# Side-chain requirements of a minibinder for a major tail protein

The target was a major tail protein, possibly a single domain of it. Its site comprised several strands and their neighbouring loops, where hydrophobic side chains lay among lysines and other polar residues. The starting binder had 83 residues and three helices.

Target sequence: MAQDTEGNDLNSVGIPLTGFIAVQLEGAPTFVEAATGGTEKVELPVGYKKVGLFKDDGGPQDASDKDDDIEFFQDGYKLGGKQTRTVQVTLAEFNDIVRELMAGKKPDVNGMIVVDEDNNNSFPIFTAVKFKNGVTVRRNGMGRIQKIEPDQDTRGEVKGNAVTFEWLFSDEIGGKFREWVFRPAVPKVPAAASGLGK

Starting binder: MSELESEEERQEKLMELLAFFMFMLEEGPNVLDFIDEEEEKFEKKREEFYRYRDYFSEEEVEVLEELIAEVEEEFAEKRAELQ

Backbone model:
């Protein structure tokens, strides 16, 4: 988000406060309906699981990379490069859902997974991010793991993995994700409330 | 932790606290799997509210205290569901 040139709003929309990511690793893909994803409370479809714990760093973070443009020989025309949209989260601990996500296999009854390749499957992803200015952004679409990186922390705490998910085109959605941007009504304080009105 | 030195900083902190507690109510059903960890995050933010409380008007404090009470009720309800 562009920052106000007057510099008077430290609550710019681009500063995340908290959030989460949930995935659906089993069953036919399901998605939050377009009509309900922007409501004050949302219920995820059955089978979505939150993917673990986040550090106190504001939850999922967007990225949008665009490949180099491919120019055709037509004057003034450019075919846009492939646009890659991603979201990165730092997963602080392993639990069974995180292990299943990363390995692409369920643990057996003894908690064992035969680890081979990283998970290459696609699956539905839901993210919600609350920003310091009160805006909530929710997204739901198909995705996959693009990369996993060890998250390094100089404070000596154990950090989990930084996992980057890539949003994928899905015919059911007609795009990479459904997105809802909304600001829930702040509970009523008289219009002269000093903290919000001054 | 620095003190709030301007009305702008005060408003930013107020909005941050409001946004945090509202988010817990917006997404509460979606966090049951990590209820202990989410409640710890809530408790830390509640403590932060009390550290800054004197910067807020009584009306602003009332709004925040009502939100906090709603979040506490939500956690109590969710824990009852897990039993």
């Amino acid at each position: 988000m562009a920052q106000d040139t007057e510099g008077n709003d430290l609550n710019s929309v681009g500063i995340p406060l908290t959030g989460f990511i949930a995935v659906q690793l089993e069953g036919a893909p399901t998605f939050v309906e377009a009509a309900t994803g922007g409501t004050e409370k949302v219920e995820l479809p059955v089978g979505y699981k939150k993917v673990g714990l986040f550090k106190d760093d504001g939850g999922p973070q967007d990225a949008s990379d665009k490949d180099d443009d491919i120019e055709f020989f037509q004057d003034g025309y450019k075919l846009g490069g492939k646009q890659t949209r991603t979201v990165q989260v730092t997963l602080a601990e392993f639990n069974d859902i995180v292990r299943e996500l990363m390995a692409g296999k369920k643990p057996d009854v003894n908690g064992m997974i035969v680890v081979d390749e990283d998970n290459n499957n696609s699956f539905p992803i839901f993210t919600a991010v609350k920003f310091k200015n009160g805006v909530t952004v929710r997204r739901n679409g198909m995705g996959r793991i693009q990369k996993i990186e060890p998250d390094q922390d100089t404070r000596g705490e154990v950090k989990g993995n930084a996992v980057t998910f890539e949003w994928l085109f899905s015919d059911e959605i007609g795009g990479k994700f459904r997105e809802w941007v909304f600001r829930p009504a702040v509970p009523k304080v008289p219009a002269a409330a000093s903290g919000l009105g001054k | 932790m620095s003190e709030l030195e301007s009305e702008e900083e005060r408003q930013e902190k107020l909005m941050e606290l409001l946004a945090f507690f509202m988010f817990m109510l917006e997404e509460g059903p979606n966090v049951l799997d990590f209820i202990d960890e989410e409640e710890e995050k809530f408790e830390k933010k509640r403590e932060e509210f009390y550290r800054y409380r004197d910067y807020f008007s009584e009306e602003e404090v009332e709004v925040l205290e009502e939100l906090i009470a709603e979040v506490e009720e939500e956690f109590a309800e969710k824990r009852a569901e897990l039993q």

All structures and outcomes below were computed, and none was confirmed by experiment. Each design was made from the best one so far, called the template, and compared with it. Residues belong to the binder unless labelled as the target's.

## Design 1: L14F, E16K, L25F and F34Y

These substitutions underperformed severely in silico and left no reliable pose. In the template, E16 in the first helix lay against target L17, and the loop residue F34 against target K50, G52 and N95; L14 and L25 made little or no contact. Reversing a charge at position 16 or adding a hydroxyl at 34 may have disturbed the fit, but neither was tested alone.

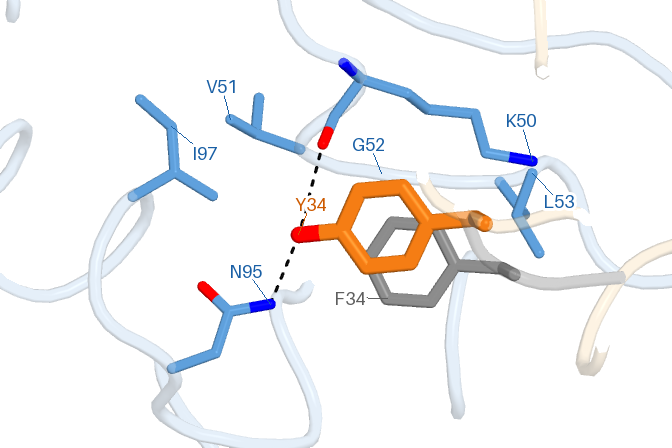
F34Y near target K50, G52, L53 and N95, with the old side chain gray, the new one orange and target residues blue. Only one of the repeated predictions is pictured each time, with dashes for its possible hydrogen bonds; the text goes by what most predictions agree on, which may be fewer bonds.

## Design 2: F23D and F34S

This pair was predicted to diminish binding greatly, and no dependable pose emerged. F23, in the first helix, had covered target T18, G19, F20, A128 and K130. Both aromatic rings gave way to small polar groups, and aspartate probably suited that largely nonpolar patch poorly.

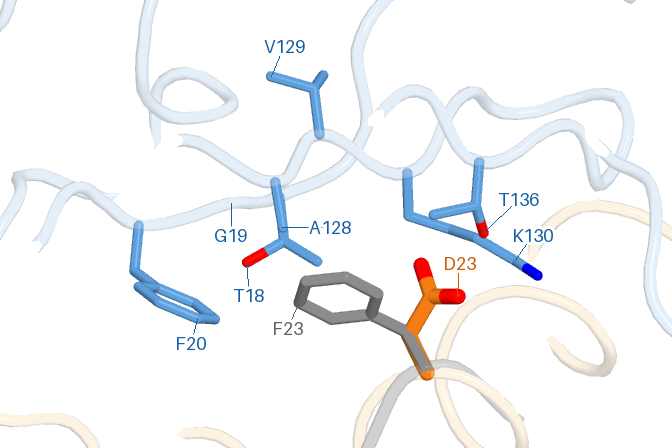
F23D, overlaid on the template's pose, with target T18, G19, F20, A128 and K130.

## Design 3: E7Q, S57N and E74S

The design fell far below the template in silico, with no trustworthy placement. E7 and S57 had no steady target partners, and E74 in the third helix only grazed target K41. The contacts did not explain so large a loss.

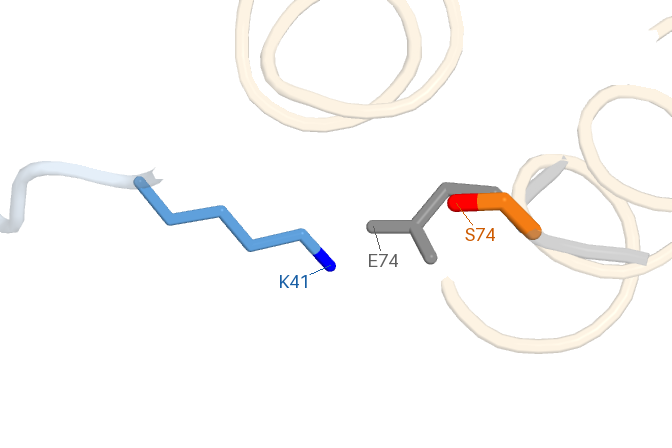
E74S, overlaid on the template's pose, with target K41.

## Design 4: E8G, F23H and L67G

Predicted binding dropped steeply, and the pose became uncertain. Histidine kept a ring at position 23 but made it smaller and more polar. L67G removed a side chain resting on target P187, and both new glycines could have destabilized their helices.

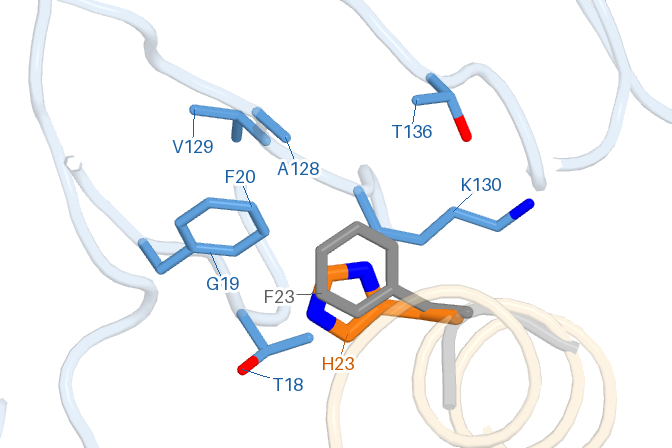
F23H, overlaid on the template's pose, with target T18, G19, F20, A128 and K130.

## Design 5: R10Q, A19M, E27L and E60Q

This combination underperformed by a wide margin in silico and could not be placed reliably. A19 had touched target K130, while E27 lay on target F20 and formed a salt bridge with target R138. Leucine could not keep that bridge, though its share of the loss was unknown. R10 and E60 had no steady contacts.

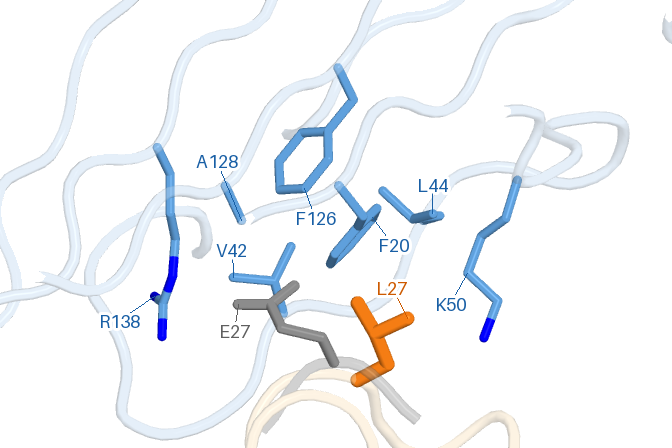
E27L with target F20, V42, A128 and R138.

## Design 6: E9F, Q11T, M15L and E26Y

A large loss of binding was predicted, again without a credible pose. E9 and Q11 had no steady partners, and M15 touched target N133. E26, in the first helix, had made a salt bridge with target K130 and a hydrogen bond with target T136, an arrangement that bulky, uncharged tyrosine was unlikely to reproduce.

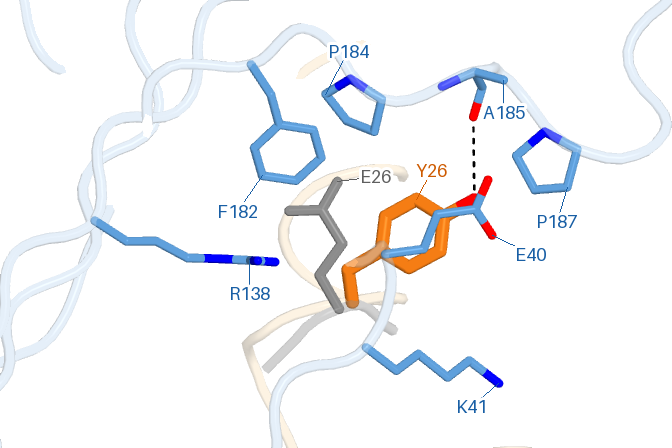
E26Y with target E40, K41, R138 and P184.

## Design 7: E27T, L32D, D33N and I35L

These substitutions outperformed the template in silico and were carried forward. T27 stayed on target F20 but gave up the salt bridge to target R138, which E26 took over while gaining a backbone hydrogen bond with target V42. In the loop, D32 paired with target K49, where leucine had made no steady contact. N33 settled against target K49 and K50 and hydrogen-bonded to the latter's backbone. L35, like its predecessor, lacked a partner. Better polar pairing along the lysines plausibly helped, although no substitution was isolated.

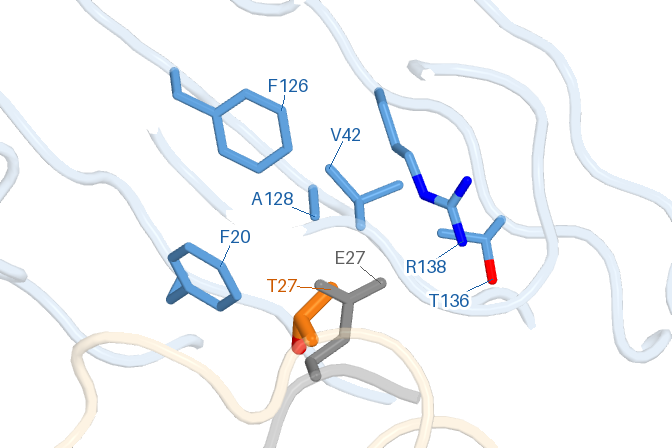
E27T with target F20, A128, T136 and R138.

## Design 8: M15Y, E26I and E59Y

Against the new template, this set was predicted to diminish binding sharply and gave no reliable pose. M15 and E59 had only brushed the target. Isoleucine could not replace the polar links from E26 to target K130, T136 and R138, making this the likeliest cause.

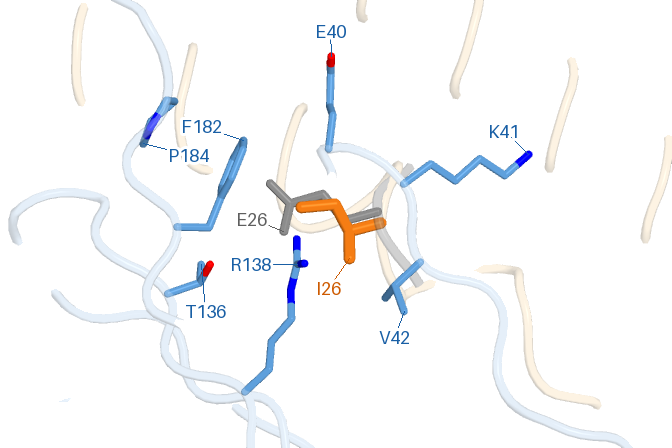
E26I with target V42, T136, R138 and F182.

## Design 9: T27Y, E38Q and E74L

The design underperformed markedly in silico, its placement unresolved. Tyrosine may have crowded the space beside target F20 that threonine occupied. The other substitutions removed the charges behind the salt bridges from E38, in the second helix, to target K50 and from E74 to target K41.

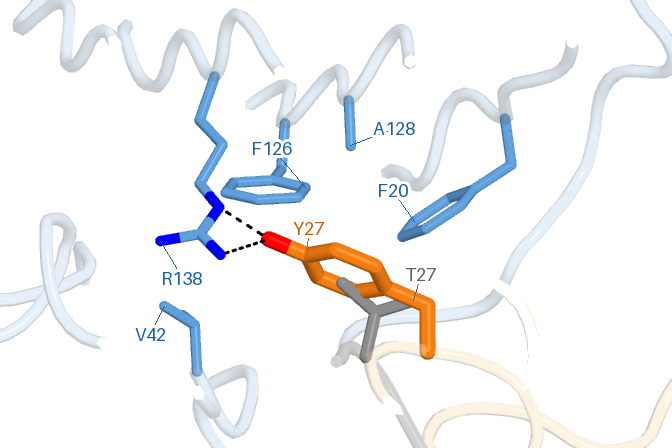
T27Y with target F20, V42, A128 and R138.

## Design 10: E26S and E38T

Modelled binding fell heavily, and no convincing pose remained. Both replacements were polar but short and neutral, suggesting that hydroxyls could not stand in for carboxylates reaching target K130, R138 and K50.

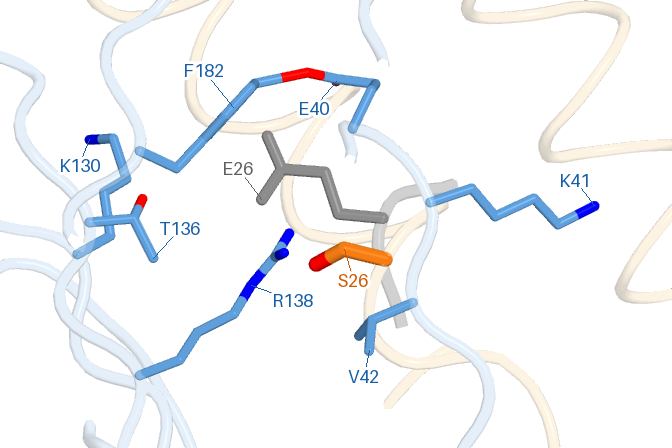
E26S with target V42, K130, T136 and R138.

## Design 11: N33Q and E59Q

This pair underperformed in silico. The longer Q33 kept the hydrogen bond to the backbone of target K50 but traded packing on that lysine for target I97, while Q59 remained peripheral. E26 lost its links to target T136 and R138, so the cost may have been indirect.

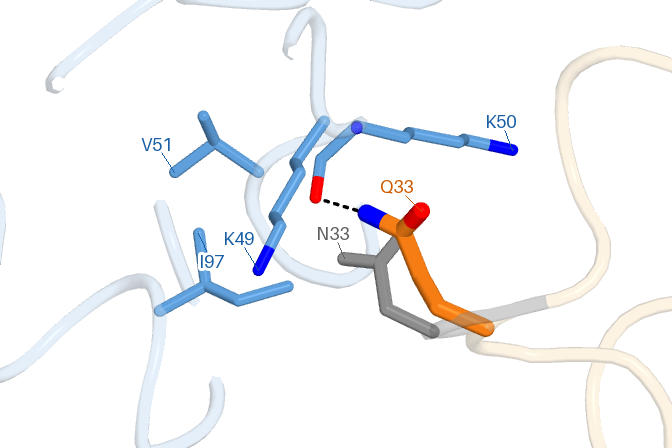
N33Q with target K49, K50 and I97.

## Design 12: F23I and E38D

These substitutions were predicted to diminish binding. I23 covered most of the same patch, losing target T136 and reaching target F54, but the binder shifted. D38 kept the salt bridge to target K50 yet lost the packing against target K50 and L53. Preserving hydrophobicity and charge was apparently insufficient when both side chains became smaller.

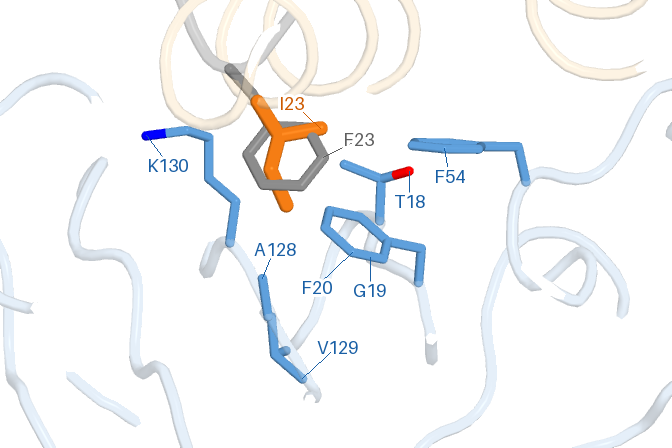
F23I with target T18, G19, F20, F54, A128 and K130.

## Design 13: A19Y and K41R

This design was predicted to boost binding and became the template. Whereas A19 had touched only target K130, tyrosine extended across target K132, N133, G134 and V186. In the second helix, R41 retained lysine's contact with target L53 and hydrogen bond to the target F54 backbone, adding packing on target F54 and a hydrogen bond to target T18. The broad ring and the guanidinium's extra hydrogen-bond donors may both have contributed.

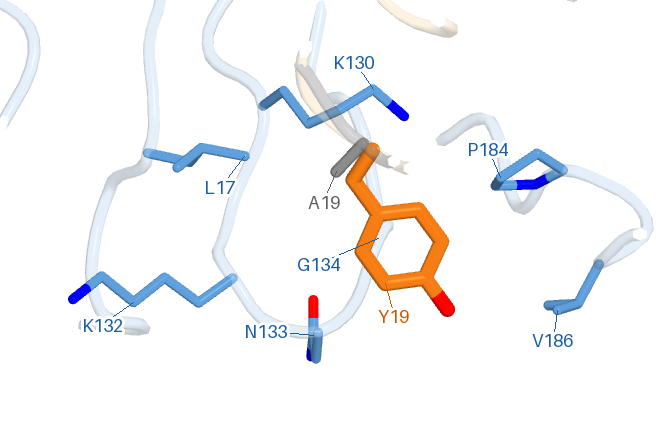
A19Y with target K130, K132, N133, G134 and V186.

## Design 14: L18I, N30Q and V31F

The combination outperformed the template in silico and replaced it. V31 had touched target L44 and K50; phenylalanine also reached target F20, A22, Y48 and K49, apparently filling a hydrophobic recess. Q30 kept the hydrogen bond to the target V42 backbone and added one to that of target L44. I18 lost leucine's packing on target P187, so the loop substitutions seemed the likelier source of the gain.

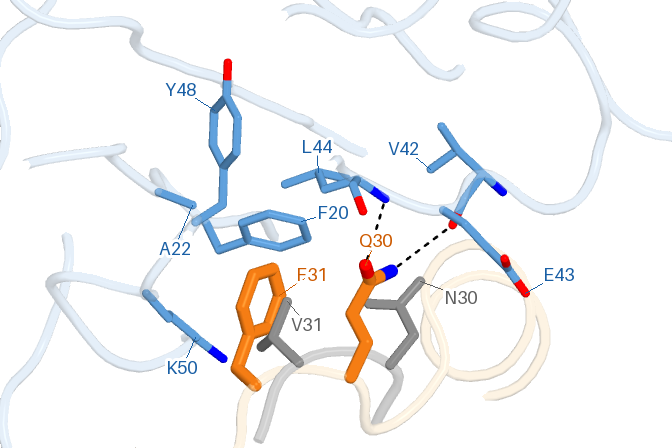
V31F and N30Q with target F20, A22, V42, L44, Y48 and K50.

## Design 15: F34I and E39V

Predicted binding was essentially unchanged, and the template was retained. I34 lost the ring's contacts with target K50 through L53, but L35 moved onto target K50 and G52, perhaps compensating. Position 39 had no steady partner before or after. A ring at 34 therefore appeared dispensable in this background.

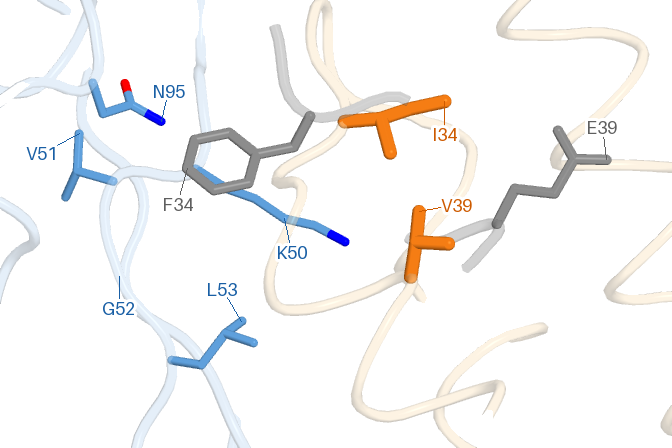
F34I and E39V with target K50, V51, G52 and L53.

## Design 16: R10Q, L25E, E26R and E48L

These substitutions underperformed drastically in silico, yielding no dependable pose. R10, L25 and E48 had made little or no contact. E26R put a positive charge where glutamate had paired with target K130, so repulsion was a plausible cause.

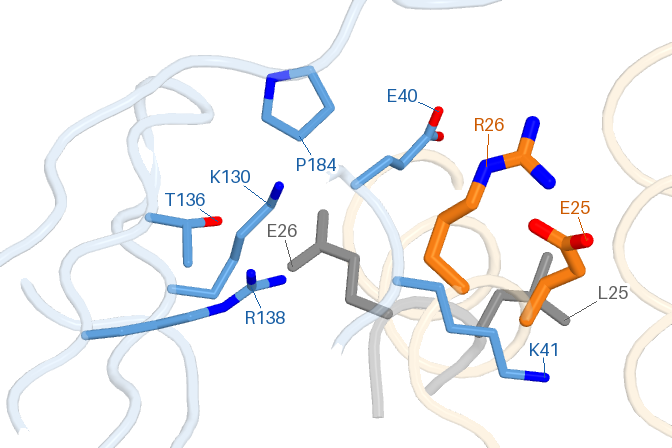
E26R and L25E, overlaid on the template's pose, with target E40, K41, K130, T136 and R138.

## The resulting binder

Design 14 was the best overall, far outperforming the starting binder in silico with a confidently predicted interface. It carried L18I, A19Y, E27T, N30Q, V31F, L32D, D33N, I35L and K41R.

Final binder: MSELESEEERQEKLMELIYFFMFMLETGPQFDNFLDEEEERFEKKREEFYRYRDYFSEEEVEVLEELIAEVEEEFAEKRAELQ

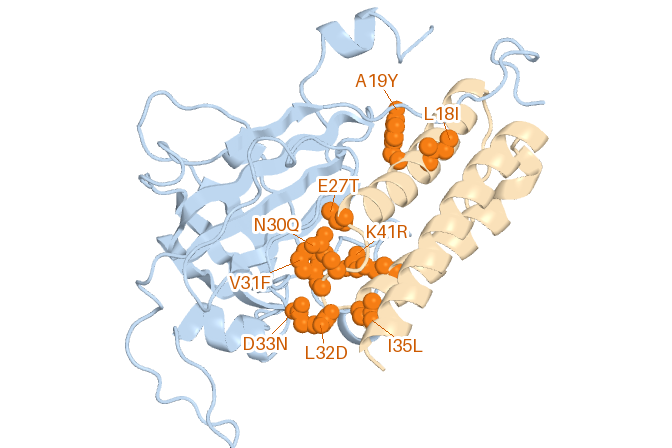
The whole final complex, with the target pale blue, the binder pale orange and side chains differing from the start as orange spheres.

## What the target asked of a binder

Because substitutions always came in groups, preferences at single positions remained inferences. In the first helix, the predictions favored phenylalanine at 23 over target T18, G19, F20 and A128, glutamate at 26 facing target K130 and T136, tyrosine at 19 across target K132 to G134, and compact threonine at 27 beside target F20.

In the loop, they favored an aromatic at 31 against target F20, L44 and Y48, flanked by amides, Q30 and N33, that hydrogen-bonded to the target backbone. Position 34 tolerated isoleucine. Beyond the loop, they favored arginine at 41 beside target L53 and F54, and glutamates at 38 and 74 opposite target K50 and K41.

The predictions argued against polar or smaller residues at 23, leucine or tyrosine at 27, and shortening or neutralizing E38. Above all, they favored keeping E26, since every design that replaced it lost its reliable pose.